User: The target is a DUF3299 domain-containing protein from Phaeodactylibacter xiamenensis: MLNRYCFTLLICLTAFLANAQETIDWKLLSKVKFRTDYIEDLGAYYMKPKFSKEVEAYQGKEVILSGYFIPFNEQKMFFILSRYPLSSCYFCGAAGPESVVELQLKPEAVRRFRMDEQLTFKGKLTLNVNDIDHCNYILKNAEPYEP

The starting binder is an antibody Fv: VH: EVQLVQSGPELKKPGASVKVSCKASGYTFTGYNINWVRQAPGQGLEWMGWIITLIGKPTYADDFKGRFVFSLDTSVSTAYLQISSLKAEDTAVYYCERAGWDSNWGQGTLVTVSS VL: DIQVTQSPSSLSASVGDRVTITCITSTDTDFKPNWYQQKPGKVPKLLISGAEVLQPGVPSRFSGSGSGTDFTLTISSLQPEDVATYYCLQKGLKSETFGQGTKVEIK

In silico complex, binder last:
Amino acid sequence: MLNRYCFTLLICLTAFLANAQETIDWKLLSKVKFRTDYIEDLGAYYMKPKFSKEVEAYQGKEVILSGYFIPFNEQKMFFILSRYPLSSCYFCGAAGPESVVELQLKPEAVRRFRMDEQLTFKGKLTLNVNDIDHCNYILKNAEPYEP
Amino acid sequence: EVQLVQSGPELKKPGASVKVSCKASGYTFTGYNINWVRQAPGQGLEWMGWIITLIGKPTYADDFKGRFVFSLDTSVSTAYLQISSLKAEDTAVYYCERAGWDSNWGQGTLVTVSS
Amino acid sequence: DIQVTQSPSSLSASVGDRVTITCITSTDTDFKPNWYQQKPGKVPKLLISGAEVLQPGVPSRFSGSGSGTDFTLTISSLQPEDVATYYCLQKGLKSETFGQGTKVEIK
């Protein structure tokens, strides 16, 4: 009887702590190195990331990140949260691939945001090493966050 | 295959205008900015500015504010550099370059300004 | 307002020599420079992105390093086809700045 209640309380406490959100920043996400690899199946090169241990510790965790919203293709739902405004972002300018996060929004969170609007999102951080069709950083089930 | 093809060489007199075209192919034109770079004869590379192709917004280096105008025609995936009130010192090769971590250069356009 | 200084302005070396070119910026930015090669009569070619990432098809004798305001391009064993002018490009939020270039020749 007592062990069952103690075990239930411990499970609830650990579940509550495991769901805690952490605010991350672009300085953390910049702790990654890149190597250009050739993919024979595609006949193409890509810049393969090697994430630091600090970054890897956040794989699969719920995180909060602020940046500039860039809707590159609204019809295909390709949305970016960028460290830098559109003029300097990875896709359009000078910045490296570590400076963007692909936002995979929850369906109910999809709405019209302004280009270059500074916004905060929460979502599950996913580290992408091998899929050349997606950004190296992805926020899954993402939604706007207001503290 | 990404390609940037520029218009041919131009011979102009001082005071005239010129418009250099840069036609892009092999990629989504509005997904990458276009840089303009000048190289006078025997000189180094000089960044003139960029245009944000997604929204058509130019930014000019300080030395290129005024007589230099960047523009786009997204229906034909083309960027333009227009230079008005040409001076002899505008004689140079003008390059367009697709911005990004993997950049591609046009072949360059020689503009010669002589009286 | 970023100033970029390359050293040396020119150099002459023998085939097989190790060549080092430096790029010093007036301000530490978040952006790491690119390195370009321009052979005589040719368009510039991107060699290295982000100070250290070698572009596809660039020979492994080319490497880049550095941080802060000090960056280096190295050719570990100079070859005849490496005769060119080399430029670093410092990127920024509002502008970009080329170094003045380094002309590399064979003795």

Where do they meet?

Expert: Mainly along the target's Y84 to P97 stretch, with further contacts at its strand residues T36, Y45 and M47. Numbering is sequential along each chain, not by an antibody scheme. All structures and effects here come from computation, and none from experiment.

User: What does the first step, heavy-chain N33W + light-chain K91V, do?

Expert: Heavy-chain N33 hydrogen-bonds to the target backbone at S87 and C92, and light-chain K91 rests against target A94. The pair is predicted to be deleterious and is dropped. The variant cannot be placed reliably, so crowding by tryptophan and loss of polar contacts are only possible explanations.

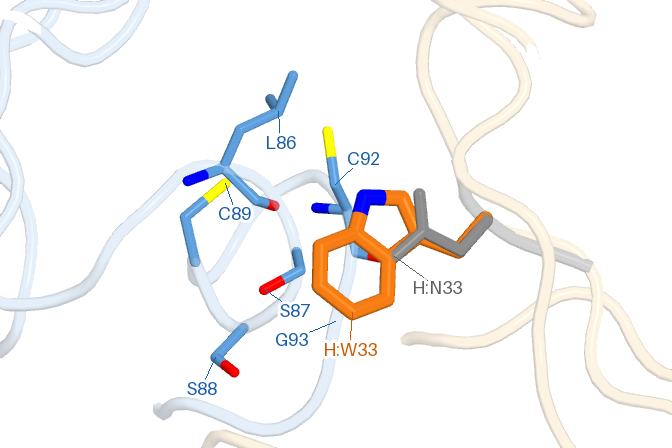
Heavy-chain N33W is overlaid on the earlier pose near target S87 and C92, with the old side chain gray, the new one orange and target residues blue. Only one of the repeated predictions is pictured each time, with dashes for its possible hydrogen bonds; the description keeps to bonds found in a majority of the models.

User: What about light-chain V53I?

Expert: The valine lies against target M47. Isoleucine ranks lower, so the starting design remains the current lead. Its new contacts are uncertain, but there may be little room for an extra carbon beside this strand.

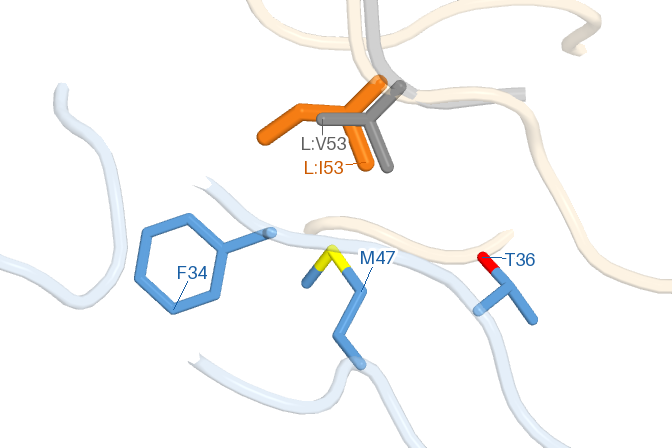
Light-chain V53I is shown with target F34, T36 and M47.

User: And heavy-chain G31I + heavy-chain W101F + light-chain L93F?

Expert: The glycine only grazes target F72, F91 and C92. The tryptophan contacts target M47, Y90 and A95 to P97, hydrogen-bonding to the A95 backbone. The leucine meets target Y84, and its backbone bonds to S88. The modelled interaction gets stronger, and this becomes the current lead.

Heavy-chain I31 now nestles against target F72, F78 and F91. Heavy-chain F101 keeps target Y90, G96 and P97 without the hydrogen bond, while light-chain F93 lies against target Y84 and S88. Heavy-chain Y32 and A99 pick up target F91 and C92 respectively, though light-chain P56 loses its packing. Covering the aromatic patch plausibly helps, but no edit is isolated.

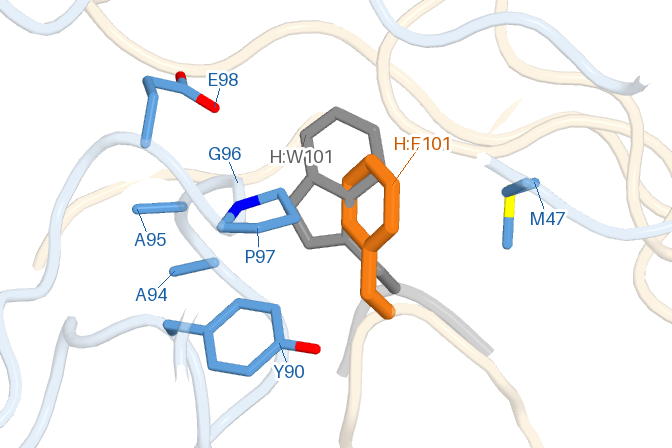
Heavy-chain W101F is shown with target M47, Y90, A95, G96 and P97.

User: How does heavy-chain I52P + heavy-chain L54Y + light-chain K91H fare?

Expert: The isoleucine touches target L86 and S87, and the leucine sits among target F72, L86 and M115. The lysine meets target G93 and A94, bonding to the G93 backbone. This variant is expected to be a far weaker binder and is set aside. No dependable pose emerges. Proline may distort CDR-H2, tyrosine may be too bulky, or histidine may be too short for the hydrogen bond.

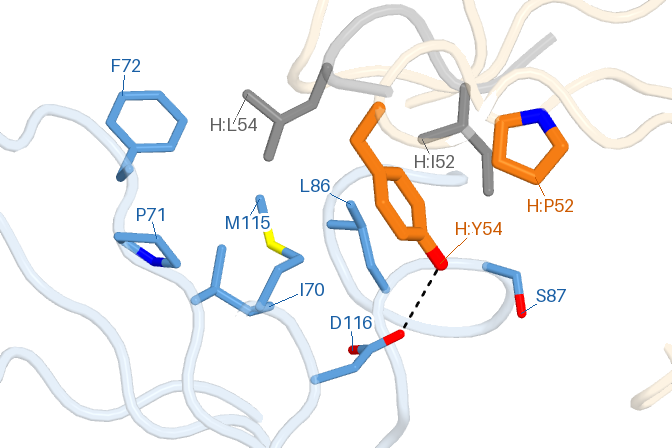
Heavy-chain I52P and L54Y appear beside target F72, L86, S87 and M115.

User: What happens with heavy-chain I31P + light-chain P56N?

Expert: Heavy-chain I31 covers target F72, F78 and F91, while light-chain P56 only brushes target Y45 and M47. The modelled interface deteriorates sharply, and neither edit is kept. The resulting arrangement is uncertain, though proline could both reshape CDR-H1 and give up the aromatic packing.

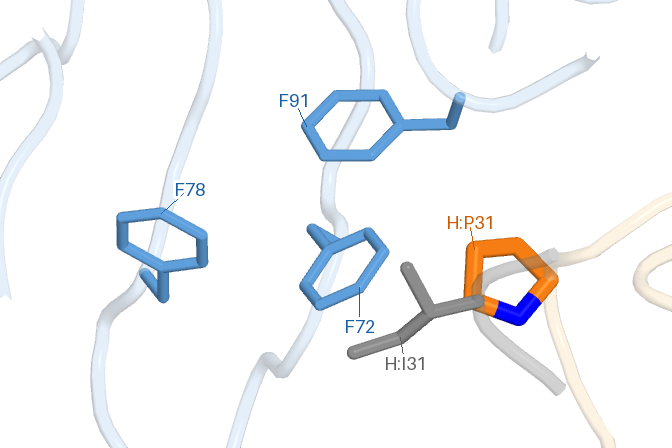
Heavy-chain I31P is shown with target F72, F78 and F91.

User: And light-chain Q55G alone?

Expert: The glutamine makes just a glancing contact with target M47. The edit is predicted to be beneficial and joins the current lead. Glycine itself hardly reaches target T36, but neighbouring light-chain P56 settles against target Y45 again. Removing the side chain may let CDR-L2 adjust to the strands.

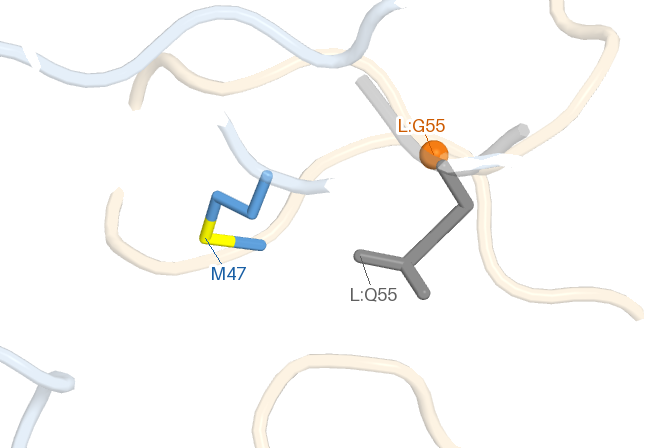
Light-chain Q55G appears near target M47.

User: What does heavy-chain T30L + light-chain P56V do?

Expert: The threonine skims target F72, and the proline leans on target Y45. The pair ranks lower and is discarded. Leucine still only skims F72 and valine still meets Y45, while heavy-chain I31 loses target F78. A disturbed aromatic patch could explain this, as could losing the proline's rigidity.

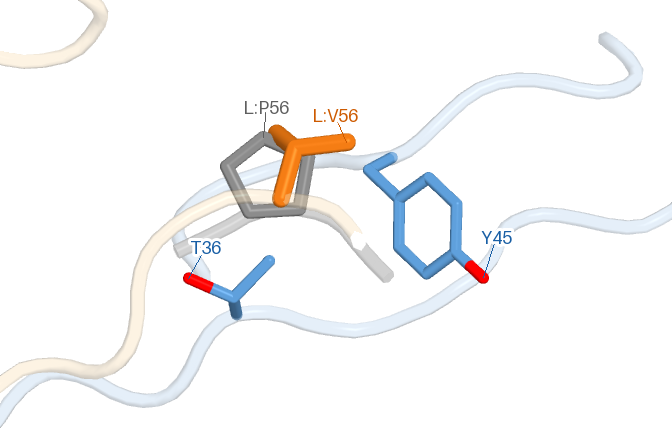
Light-chain P56V is shown with target T36 and Y45.

User: How about heavy-chain A99I + F101W?

Expert: The alanine touches target C92, and the phenylalanine contacts target M47, Y90, G96 and P97. This step is predicted to be neutral, so the current lead stands. Isoleucine adds target G93, while tryptophan adds target F34 and restores the bond to the A95 backbone. The extra contacts bring no clear gain, and they do not reveal why.

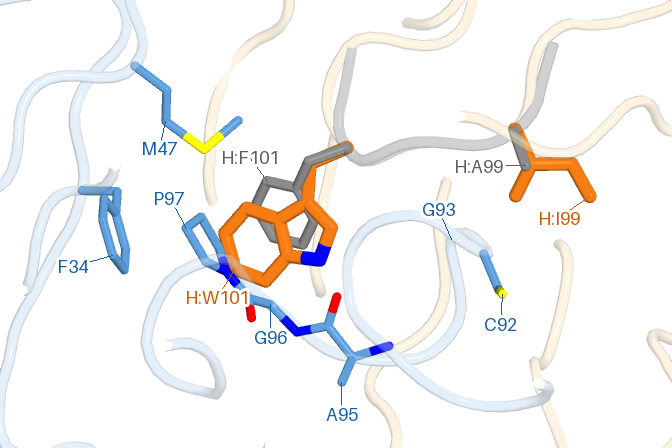
Heavy-chain A99I and F101W appear among target F34, M47, C92, G93 and A95.

User: What follows from light-chain F31N + P56R?

Expert: The phenylalanine lies across target Y84, A94 and A95, and the proline against target Y45. The modelled interaction gets much weaker, and both edits are dropped. Asparagine retains only target A94, and light-chain D30 loses its hydrogen bond and packing with target Y84. Arginine still reaches target Y45. The losses around Y84 suggest that the aromatic ring matters, although the arginine may contribute.

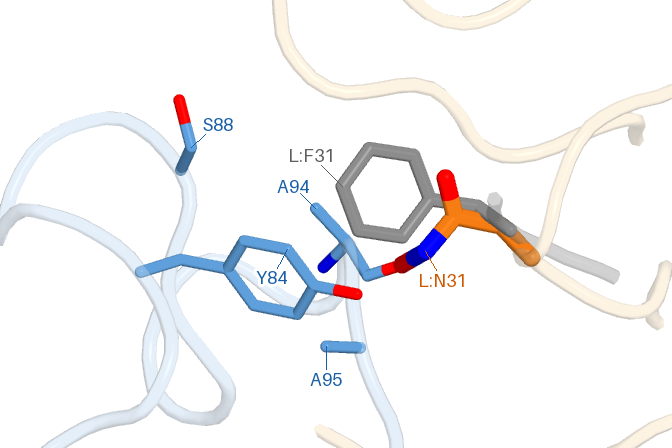
Light-chain F31N is shown with target Y84, A94 and A95.

User: And heavy-chain I31W + light-chain D30E?

Expert: The isoleucine spans target F72, F78 and F91, while the aspartate touches and hydrogen-bonds to target Y84. The result is expected to be a weaker binder, leaving the current lead in place. Tryptophan keeps F72 and F78 but misses F91, and glutamate scarcely meets Y84. Both replacements are larger, and either may fit its spot less well.

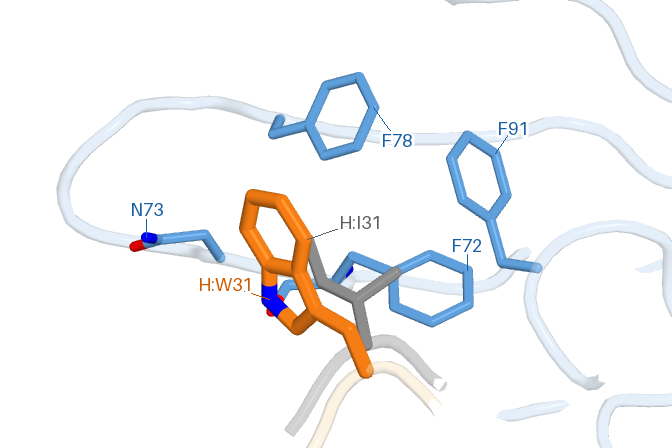
Heavy-chain I31W appears beside target F72, F78 and F91.

User: What about heavy-chain N33S + I55T?

Expert: In the current lead, the asparagine simply rests on target C92, and the isoleucine on target L86. The modelled interface improves, and both edits carry forward. Heavy-chain S33 keeps C92 and forms a backbone-to-backbone hydrogen bond with target F91, while the threonine only grazes target L86 and M115. The smaller serine may let the backbones approach, though its effect is not separated from the threonine's.

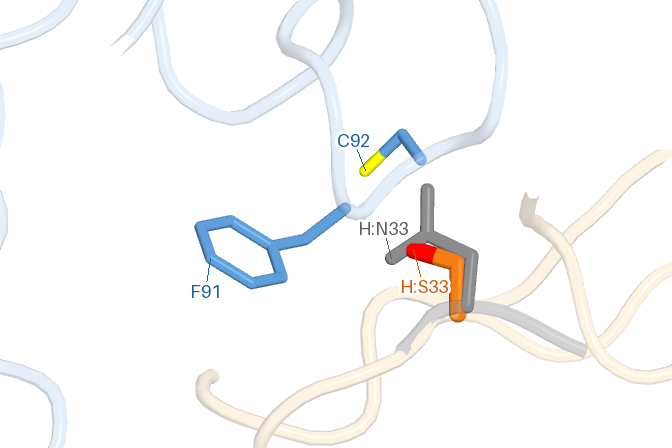
Heavy-chain N33S is shown with target F91 and C92.

User: How does heavy-chain A99D do?

Expert: The alanine sits against target C92. Aspartate is predicted to be deleterious, so alanine stays. The new residue loses C92 and makes only faint contact with target G93. Since the larger isoleucine is tolerated in a paired edit, the cost of burying a charge seems a likelier reason than size.

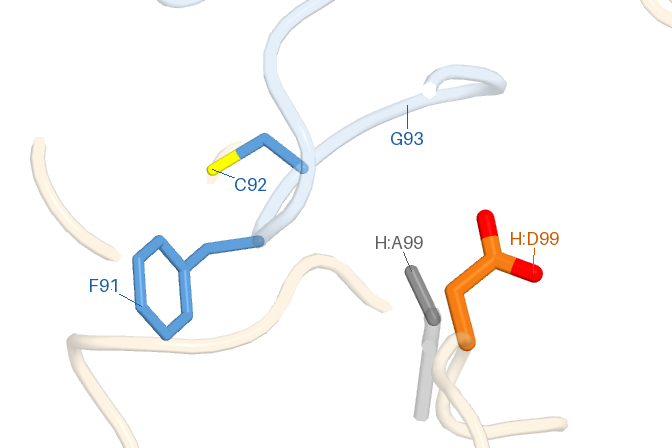
Heavy-chain A99D appears near target F91, C92 and G93.

User: And heavy-chain D102N + light-chain S95G?

Expert: Neither original residue has a consistent contact with the target. The pair ranks higher and becomes the current lead. Asparagine just brushes target Y45, glycine still has no lasting contact, and heavy-chain F101 gains target Y46. The effect is probably indirect, perhaps through removing a charge or freeing a loop, but the contacts do not settle it.

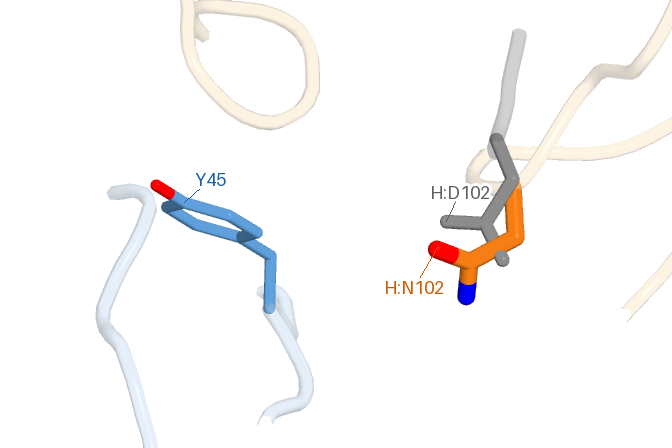
Heavy-chain D102N is shown with target Y45.

User: What does heavy-chain L54I change?

Expert: The leucine fits among target F72, L86 and M115. The modelled interaction is essentially unchanged, and leucine is retained. Isoleucine meets the same residues, suggesting that this patch accepts either shape of aliphatic side chain.

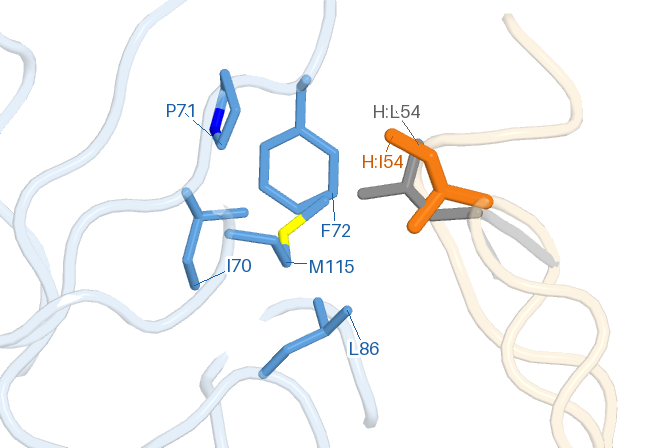
Heavy-chain L54I appears among target F72, L86 and M115.

User: Which design comes out best overall?

Expert: The current lead, which ranks far higher than the start and has a confidently predicted interface: VH: EVQLVQSGPELKKPGASVKVSCKASGYTFTIYSINWVRQAPGQGLEWMGWIITLTGKPTYADDFKGRFVFSLDTSVSTAYLQISSLKAEDTAVYYCERAGFNSNWGQGTLVTVSS VL: DIQVTQSPSSLSASVGDRVTITCITSTDTDFKPNWYQQKPGKVPKLLISGAEVLGPGVPSRFSGSGSGTDFTLTISSLQPEDVATYYCLQKGFKGETFGQGTKVEIK

It carries heavy-chain G31I + N33S + I55T + W101F + D102N and light-chain Q55G + L93F + S95G.

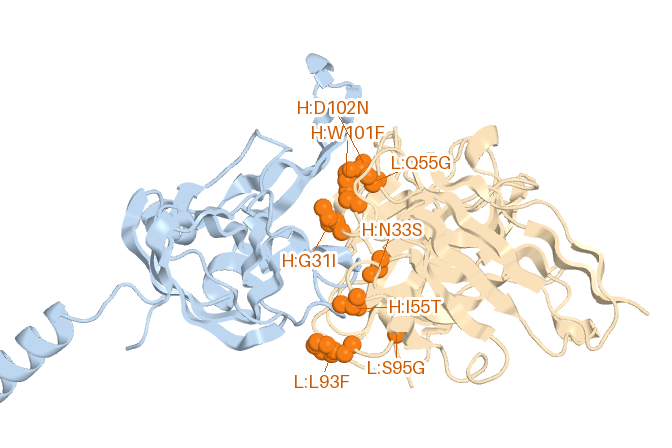
The whole final complex shows the target in pale blue and the binder in pale orange, with side chains that differ from the start as orange spheres.

User: What does this target want from a binder?

Expert: The predictions favor medium-sized aliphatic side chains on its hydrophobic patches: heavy-chain I31 on target F72, F78 and F91, heavy-chain I52 on target L86 and S87, and leucine or isoleucine at heavy-chain 54. Beside target F91 and C92, they favor small, uncharged residues such as heavy-chain S33 and A99.

Around target Y84, the favored design has aromatic light-chain F31 and F93, plus a hydrogen bond from light-chain D30. Nearby, light-chain K91 bonds to the target G93 backbone.

On the strands, heavy-chain F101 ends up against target T36, Y45, Y46 and M47. Light-chain V53 meets target F34 and M47, and light-chain P56, preceded by glycine, meets target Y45. Light-chain E52 forms a salt bridge with target K33, and the light-chain L54 backbone bonds to target T36.

Single edits argue against aspartate at heavy-chain 99 and isoleucine at light-chain 53. With less certainty, because the edits come in groups, the predictions also disfavor proline at heavy-chain 31 or 52, tryptophan at heavy-chain 31 or 33, and the replacements tried for light-chain D30, F31, P56 and K91.